# Reviewing minibinder mutations against a Zoogloea tautomerase family protein

The target is a tautomerase family protein from Zoogloea.

Target sequence: MPYLKLAYASPTAVATADLAARLTDLTVELLGKKRELTVVAIEPLPVSGWFVGGAALEAGESGAVLEIRITEGTNTKAQKAAFIRAAFDALAAALPGLNPASYVTLHEPPADAWGYSGKTQEYRFIHSQML

Starting binder sequence: GFFFDLDNPRFRELLRDFLRRLRRRYPGLSVRELREYQRDGDLKDDDYPGFFRNFFRDYGLDFDDDEDYQYYLNQLFRYAQEFAARQ

The two are predicted to dock like this:
């Protein structure tokens, strides 16, 4: 069940609710995750605190880092590549002058190392299909 | 349950059947190669409703959720590869 965290810096206001909805759509459509369990947390940061190559962002430029957590072994390489491309394009559409050194990072914890509502993903997989 | 336990003889029988069906369905490919194709998203499965879904259904597993299905398929290939290497 995916958890997305977006940190961004933008010189102008960003429609964050629309961006969260778009990122949720991509997660559901490209990674096959459950919409009702897809979490997106967005943190706006000051442009003055964002550095690429050791330099502050140029006037009118944005920066972004998107992290997504999904259970190891539940998505193929092709699905992940498609998500990375589509997520970056969504960020570029929402953030003015998005610096190309903006990242989309997948974290794939094992099923026994994370979960929601106090149970591991391993517990949930096993108890959904008990033999 | 007996699933995903190489010390359980019922699971080993399941893995033998899986390897036999893989050999018939994908002639000329080892389980290691098939696992790589599956992990990459390159493994063709245009059977109805799917070769692997049919395999699971024969063993009493019917997945409503694609994430559950993918987790079980990934685990099945992992154990099948380990089992084949022990033979």
């Amino acid at each position: 069940m995916p958890y997305l965290k977006l940190a961004y810096a933008s010189p102008t206001a960003v429609a964050t609710a629309d961006l969260a909805a778009r990122l949720t759509d991509l997660t559901v459509e490209l990674l096959g995750k459950k919409r009702e369990l897809t979490v997106v947390a967005i943190e706006p940061l000051p442009v003055s605190g964002w550095f690429v190559g050791g330099a502050a962002l140029e006037a009118g430029e944005s920066g972004a880092v998107l992290e997504i957590r999904i259970t190891e072994g539940t998505n193929t390489k092709a699905q992940k590549a498609a998500f990375i491309r589509a997520a970056f394009d969504a960020l570029a559409a929402a953030l003015p002058g998005l610096n190309p050194a903006s990242y989309v990072t997948l974290h794939e914890p094992p099923a026994d190392a994370w979960g929601y509502s106090g149970k591991t993903q391993e517990y949930r997989f096993i108890h959904s299909q008990m033999l | 349950g007996f699933f995903f336990d190489l010390d359980n003889p019922r699971f080993r029988e399941l893995l033998r059947d899986f390897l036999r069906r893989l050999r018939r369905r994908y002639p000329g490919l080892s389980v290691r190669e098939l696992r790589e194709y599956q992990r990459d998203g390159d493994l063709k499965d245009d059977d109805y409703p799917g070769f692997f879904r049919n395999f699971f259904r024969d063993y009493g597993l019917d997945f409503d959720d694609d994430e559950d299905y993918q987790y079980y398929l990934n685990q099945l290939f992992r154990y099948a590869q380990e089992f084949a290497a022990r033979q």

All structures and effects on binding described here come from computation, not experiment.

## D to Y at position 40, Y to W at position 71

Predicted binding is improved, and this candidate becomes the incumbent. In binder helix 2, Y40 trades a salt bridge with target K77 for packing against that lysine, keeping the backbone hydrogen bond to target A78. In binder helix 4, W71 retains the tyrosine's contacts with target T74, A111 and F125 and also reaches E122. Broader packing at either position could explain the gain.

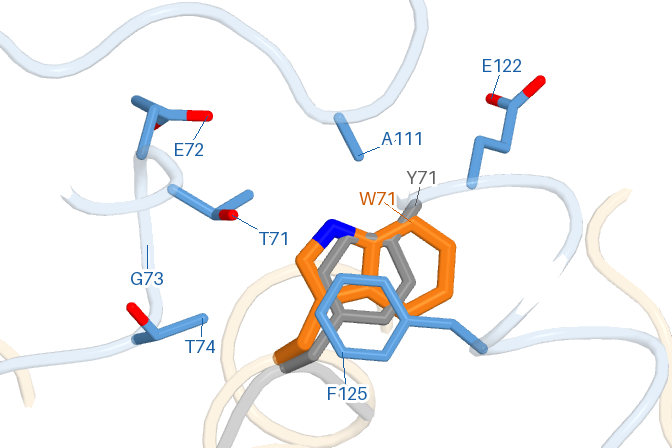
Y to W at position 71 near target T74, A111, E122 and F125, with the old side chain gray, the new one orange and target residues blue. Dashes in these pictures mark polar contacts in a single prediction; the description keeps to bonds found in a majority of the models.

## D to N at position 68, Q to N at 70, W to Y at 71

These helix 4 mutations are expected to hurt, so the incumbent stays. Binder N68 preserves the aspartate's contacts with target F125 and S128, and N70 adds a hydrogen bond to the target T74 backbone. The smaller ring of binder Y71, however, loses target T74 and E122, a plausible cost.

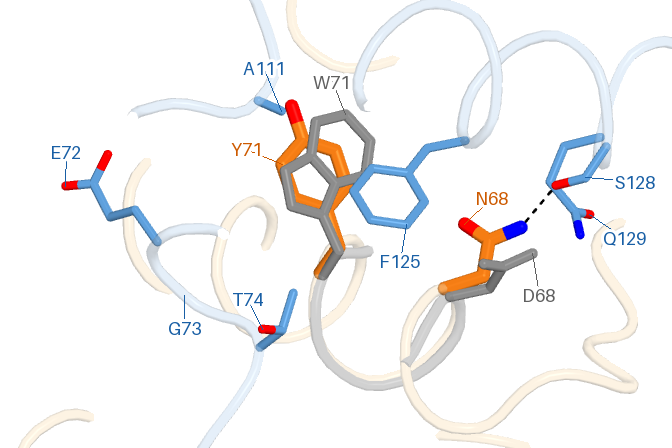
W to Y at position 71 and D to N at 68, with target T74, A111, F125 and S128.

## R to F at position 39, F to S at 63

Predicted binding is sharply reduced, and no reliable pose emerges. In the incumbent, R39 forms a backbone hydrogen bond with target K77 despite their like charges, while loop residue F63 packs against target Q129. Serine would remove that aromatic surface, but either mutation could be responsible.

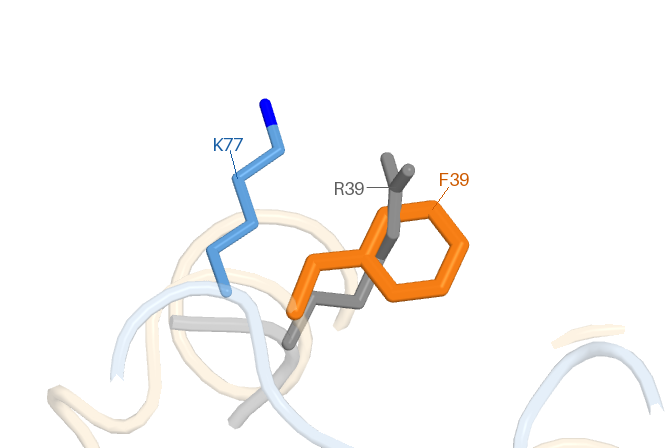
R to F at position 39, beside target K77.

## Y to L at position 40, E to D at 67

This candidate is expected to be a weaker binder. Its L40 keeps the tyrosine's contacts with target K77 and A78. In helix 4, binder D67 still forms the salt bridge with target K33 but no longer touches F125, suggesting that glutamate's length matters alongside its charge.

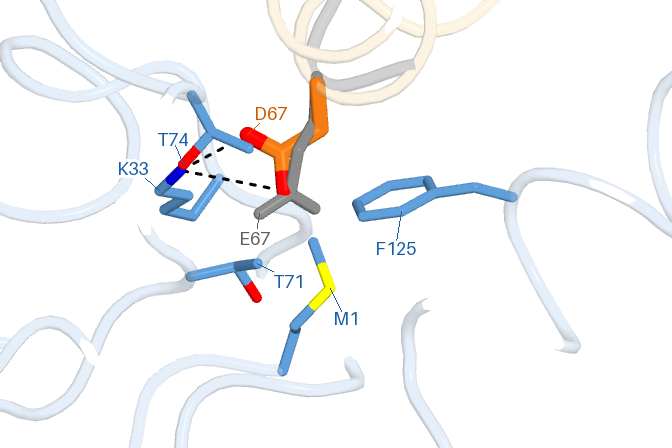
E to D at position 67, among target M1, K33, T74 and F125.

## Y to N at position 40, D to Y at 62, W to Y at 71

The combination is predicted to be strongly deleterious, with no trustworthy placement of the binder. It shrinks the side chains packed against target K77 and F125, and enlarges a binder loop residue that only grazes target Q129. Lost packing is a possible cause.

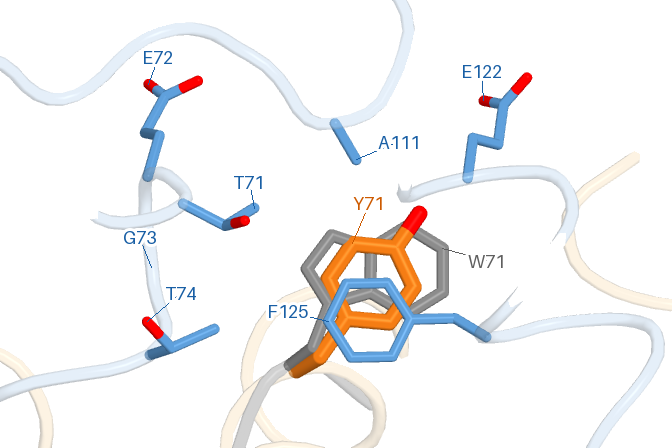
W to Y at position 71, near target T74, A111, E122 and F125.

## K to R at position 44, Q to N at 70, W to Y at 71

Predicted binding is reduced. Binder loop position 44 has no lasting target contact with either side chain, and N70 still rests against target T74. Binder Y71 again fails to reach target E122, consistent with a preference for the larger ring.

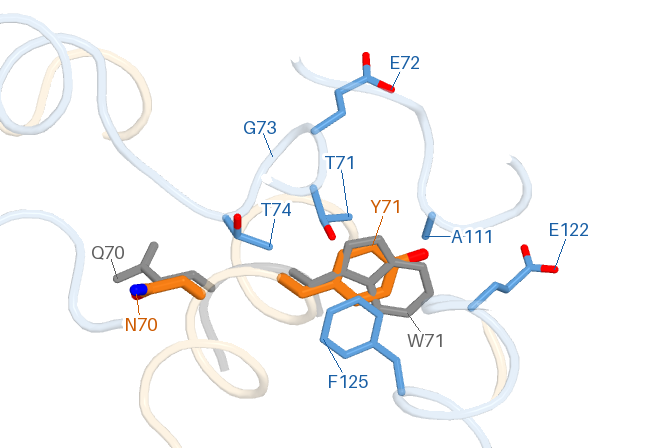
W to Y at position 71 and Q to N at 70, with target T74, A111, E122 and F125.

## R to W at position 39, W to N at 71, Y to M at 72

These mutations are expected to hurt badly, and the pose becomes uncertain. Besides replacing the arginine beside target K77, they remove two binder rings that pack against target F125. Methionine also lacks a hydroxyl, the likely source of binder Y72's hydrogen bond to the F125 backbone.

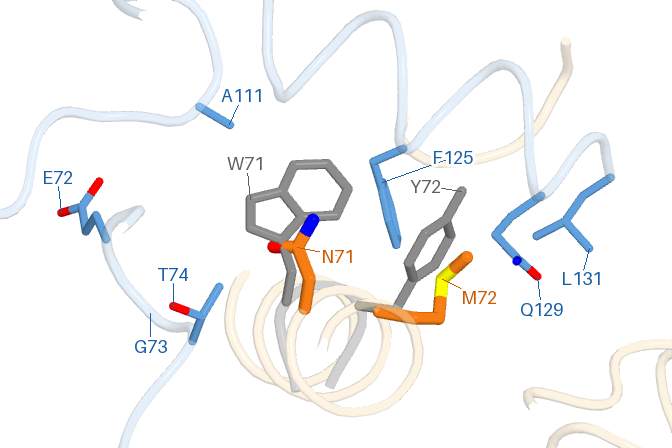
W to N at position 71 and Y to M at 72, near target T74, A111, F125 and Q129.

## K to H at position 44, D to Y at 68, W to I at 71

A much weaker binder is expected, and no dependable pose is found. Binder position 44 had no stable contact to lose. Tyrosine may be too bulky where binder D68 hydrogen bonds to target S128, and isoleucine probably cannot cover the surface that W71 spans.

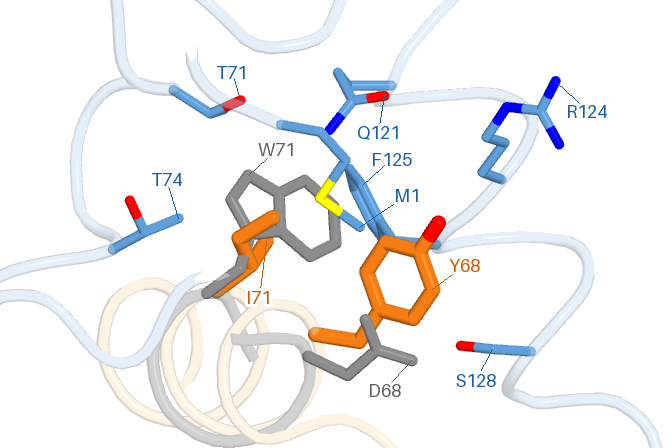
W to I at position 71 and D to Y at 68, with target T74, F125 and S128.

## Y to L at position 40, D to H at 62, Y to W at 72

Predicted binding is essentially unchanged, and the incumbent stays. Binder L40 again preserves its position's contacts, while H62 gains a backbone hydrogen bond to target Q129. Binder W72 keeps the hydrogen bond to the target F125 backbone and the packing against Q129, but stops packing against F125. Gains and losses may cancel.

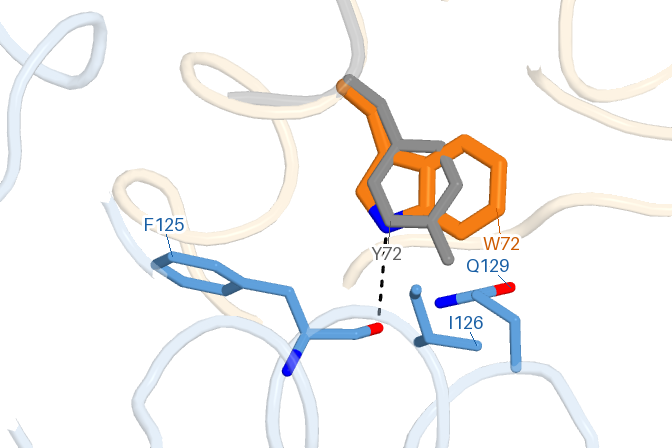
Y to W at position 72, beside target F125, I126 and Q129.

## Y to N at position 40, Q to N at 70, W to Y at 71

Predicted binding is greatly reduced, with no credible pose. The same mutations at binder positions 70 and 71 hurt less in earlier candidates that kept Y40. This casts suspicion on N40, which offers target K77 neither a broad packing surface nor a negative charge.

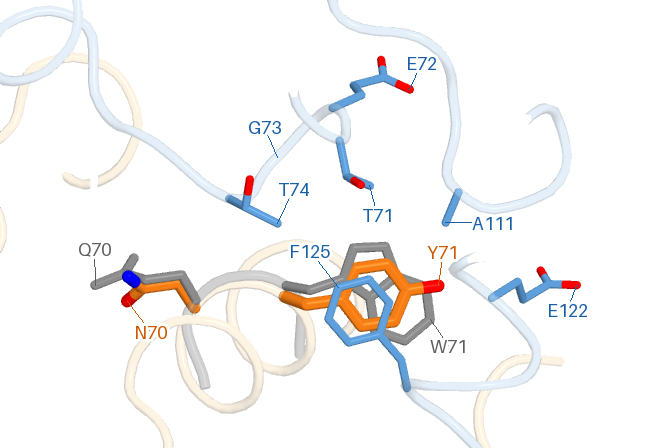
W to Y at position 71 and Q to N at 70, near target T74, A111, E122 and F125.

## K to Q at position 44, F to N at 63

This pair of loop mutations is predicted to be deleterious. Binder position 44 still makes no consistent contact. Binder N63 merely brushes target S128 and Q129, so losing the phenylalanine's packing against Q129 is the likelier cause.

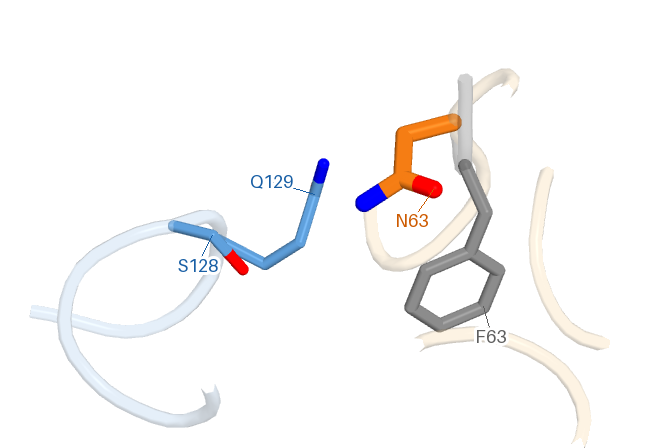
F to N at position 63, beside target S128 and Q129.

## L to Y at position 61, E to H at 67, Y to T at 72

The candidate is expected to be a far weaker binder, and its pose is unresolved. Histidine removes the negative charge facing target K33, and threonine is probably too short to replace binder Y72 against target F125. The binder loop's contact with target Q129 at position 61 also changes, so the cause remains ambiguous.

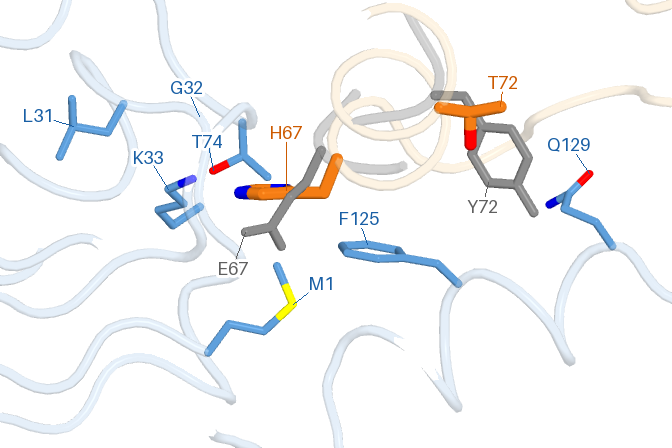
E to H at position 67 and Y to T at 72, with target M1, K33, T74, F125 and Q129.

## L to M at position 14, Y to K at 37

Predicted binding is improved, and both mutations enter the incumbent. Neither position, in binder helices 1 and 2 respectively, touches the target consistently before or after. Binder D62 gains a backbone hydrogen bond to target Q129, perhaps through a shift in the fold, but direct contacts do not explain the result.

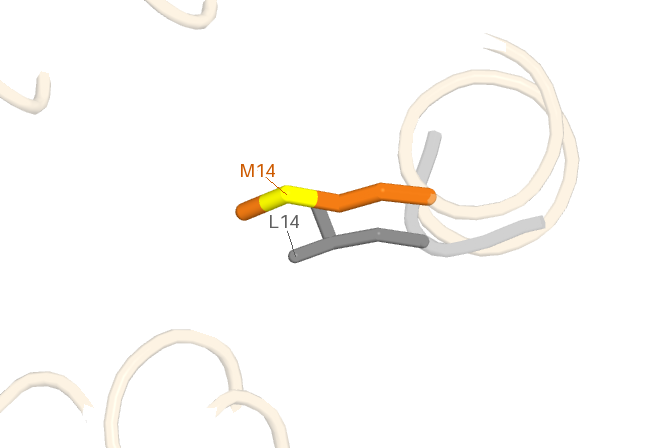
L to M at position 14, with no target residue close enough to draw.

## E to L at position 67, D to E at 68

These mutations are expected to hurt. Binder L67 packs against target G32 and K33 but gives up the salt bridge and the contacts with M1, T74 and F125. Binder E68 adds a hydrogen bond to target Q129, which apparently does not compensate.

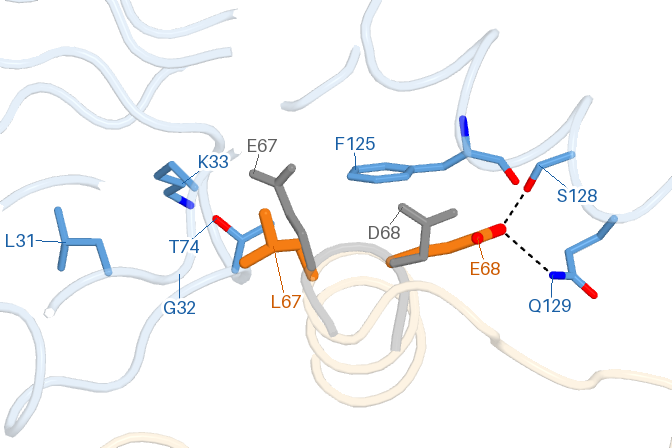
E to L at position 67 and D to E at 68, among target G32, K33, F125, S128 and Q129.

## D to P at position 62, F to L at 63

Predicted binding is reduced. Binder P62, which has no backbone NH, packs against target Q129 in place of the hydrogen bond, and L63 has no lasting contact. Binder L61 also loses target Q129, and W71 loses target E122, suggesting that the loop disturbance spreads.

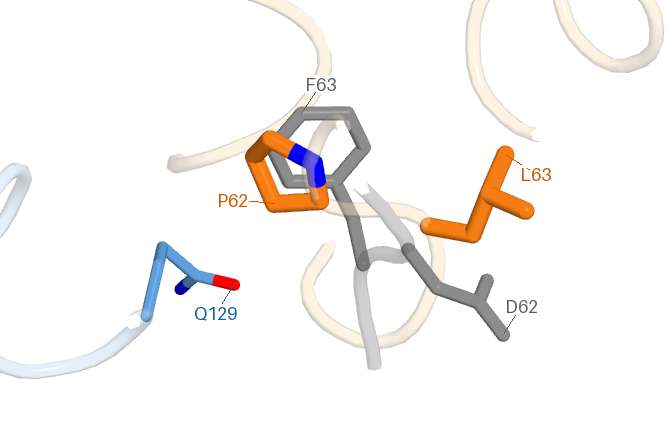
D to P at position 62 and F to L at 63, beside target Q129.

## D to Y at position 62, Y to W at 72, N to S at 74

The combination is predicted to be beneficial and becomes the incumbent. Binder Y62 keeps the backbone hydrogen bond to target Q129. Binder W72 retains its position's hydrogen bond and Q129 contact while shifting its packing from target F125 to I126. In helix 4, binder S74 still packs against target G73 and adds a hydrogen bond to its backbone. Y62 and W72 each appeared earlier without a gain, so context may matter, and no single mutation can be credited.

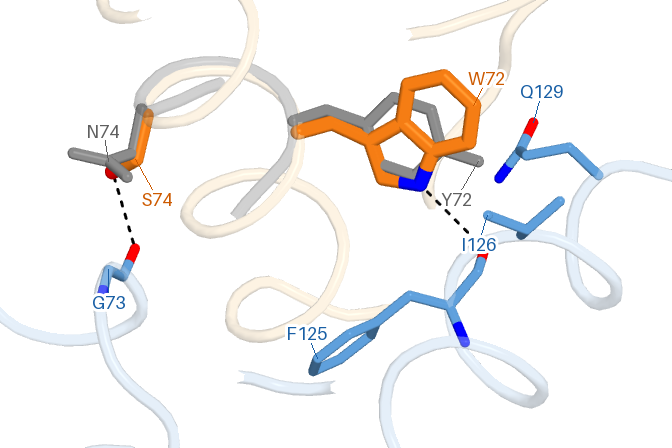
Y to W at position 72 and N to S at 74, with target G73, F125, I126 and Q129.

## The final design and what the target favors

This incumbent is the best design overall, carrying M14, K37, Y40, Y62, W71, W72 and S74. It has a confidently modelled interface and is expected to be a much stronger binder than the starting design.

Final binder sequence: GFFFDLDNPRFREMLRDFLRRLRRRYPGLSVRELREKQRYGDLKDDDYPGFFRNFFRDYGLYFDDDEDYQWWLSQLFRYAQEFAARQ

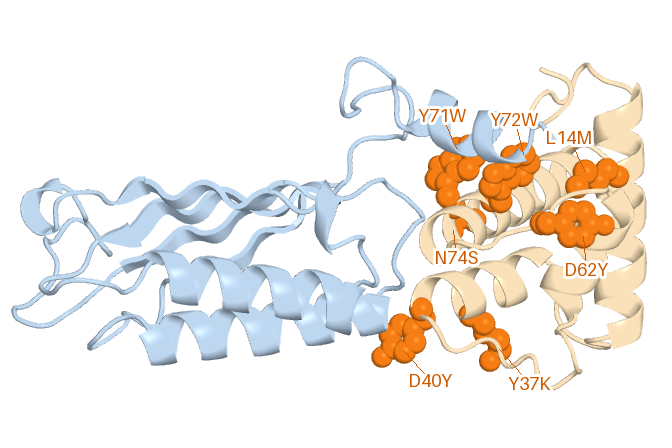
The final complex, with the target pale blue, the binder pale orange and side chains that differ from the start as orange spheres.

The predictions favor an interface built on binder helix 4. Position 71 suits tryptophan, spanning target T74, A111, E122 and F125, and position 72 suits an aromatic hydrogen bond donor facing the target F125 backbone. Position 67 favors glutamate, which can pair with target K33 while reaching F125. Polar residues at binder positions 68, 70 and 74 meet target S128, T74 and G73, respectively.

The preceding binder loop gathers L61, the backbone at position 62 and F63 around target Q129, while D65 pairs with target K34. Binder positions 39 and 40 make backbone hydrogen bonds with target K77 and A78, and tyrosine or possibly leucine at 40 supplies packing.

The predictions argue against smaller side chains at binder positions 63 and 71, nonaromatic residues at 72, and replacing E67. Aromatics at 39 or 68, asparagine at 40 and proline at 62 also appear only in candidates with reduced predicted binding. Because every candidate combines mutations, each of these preferences remains an inference.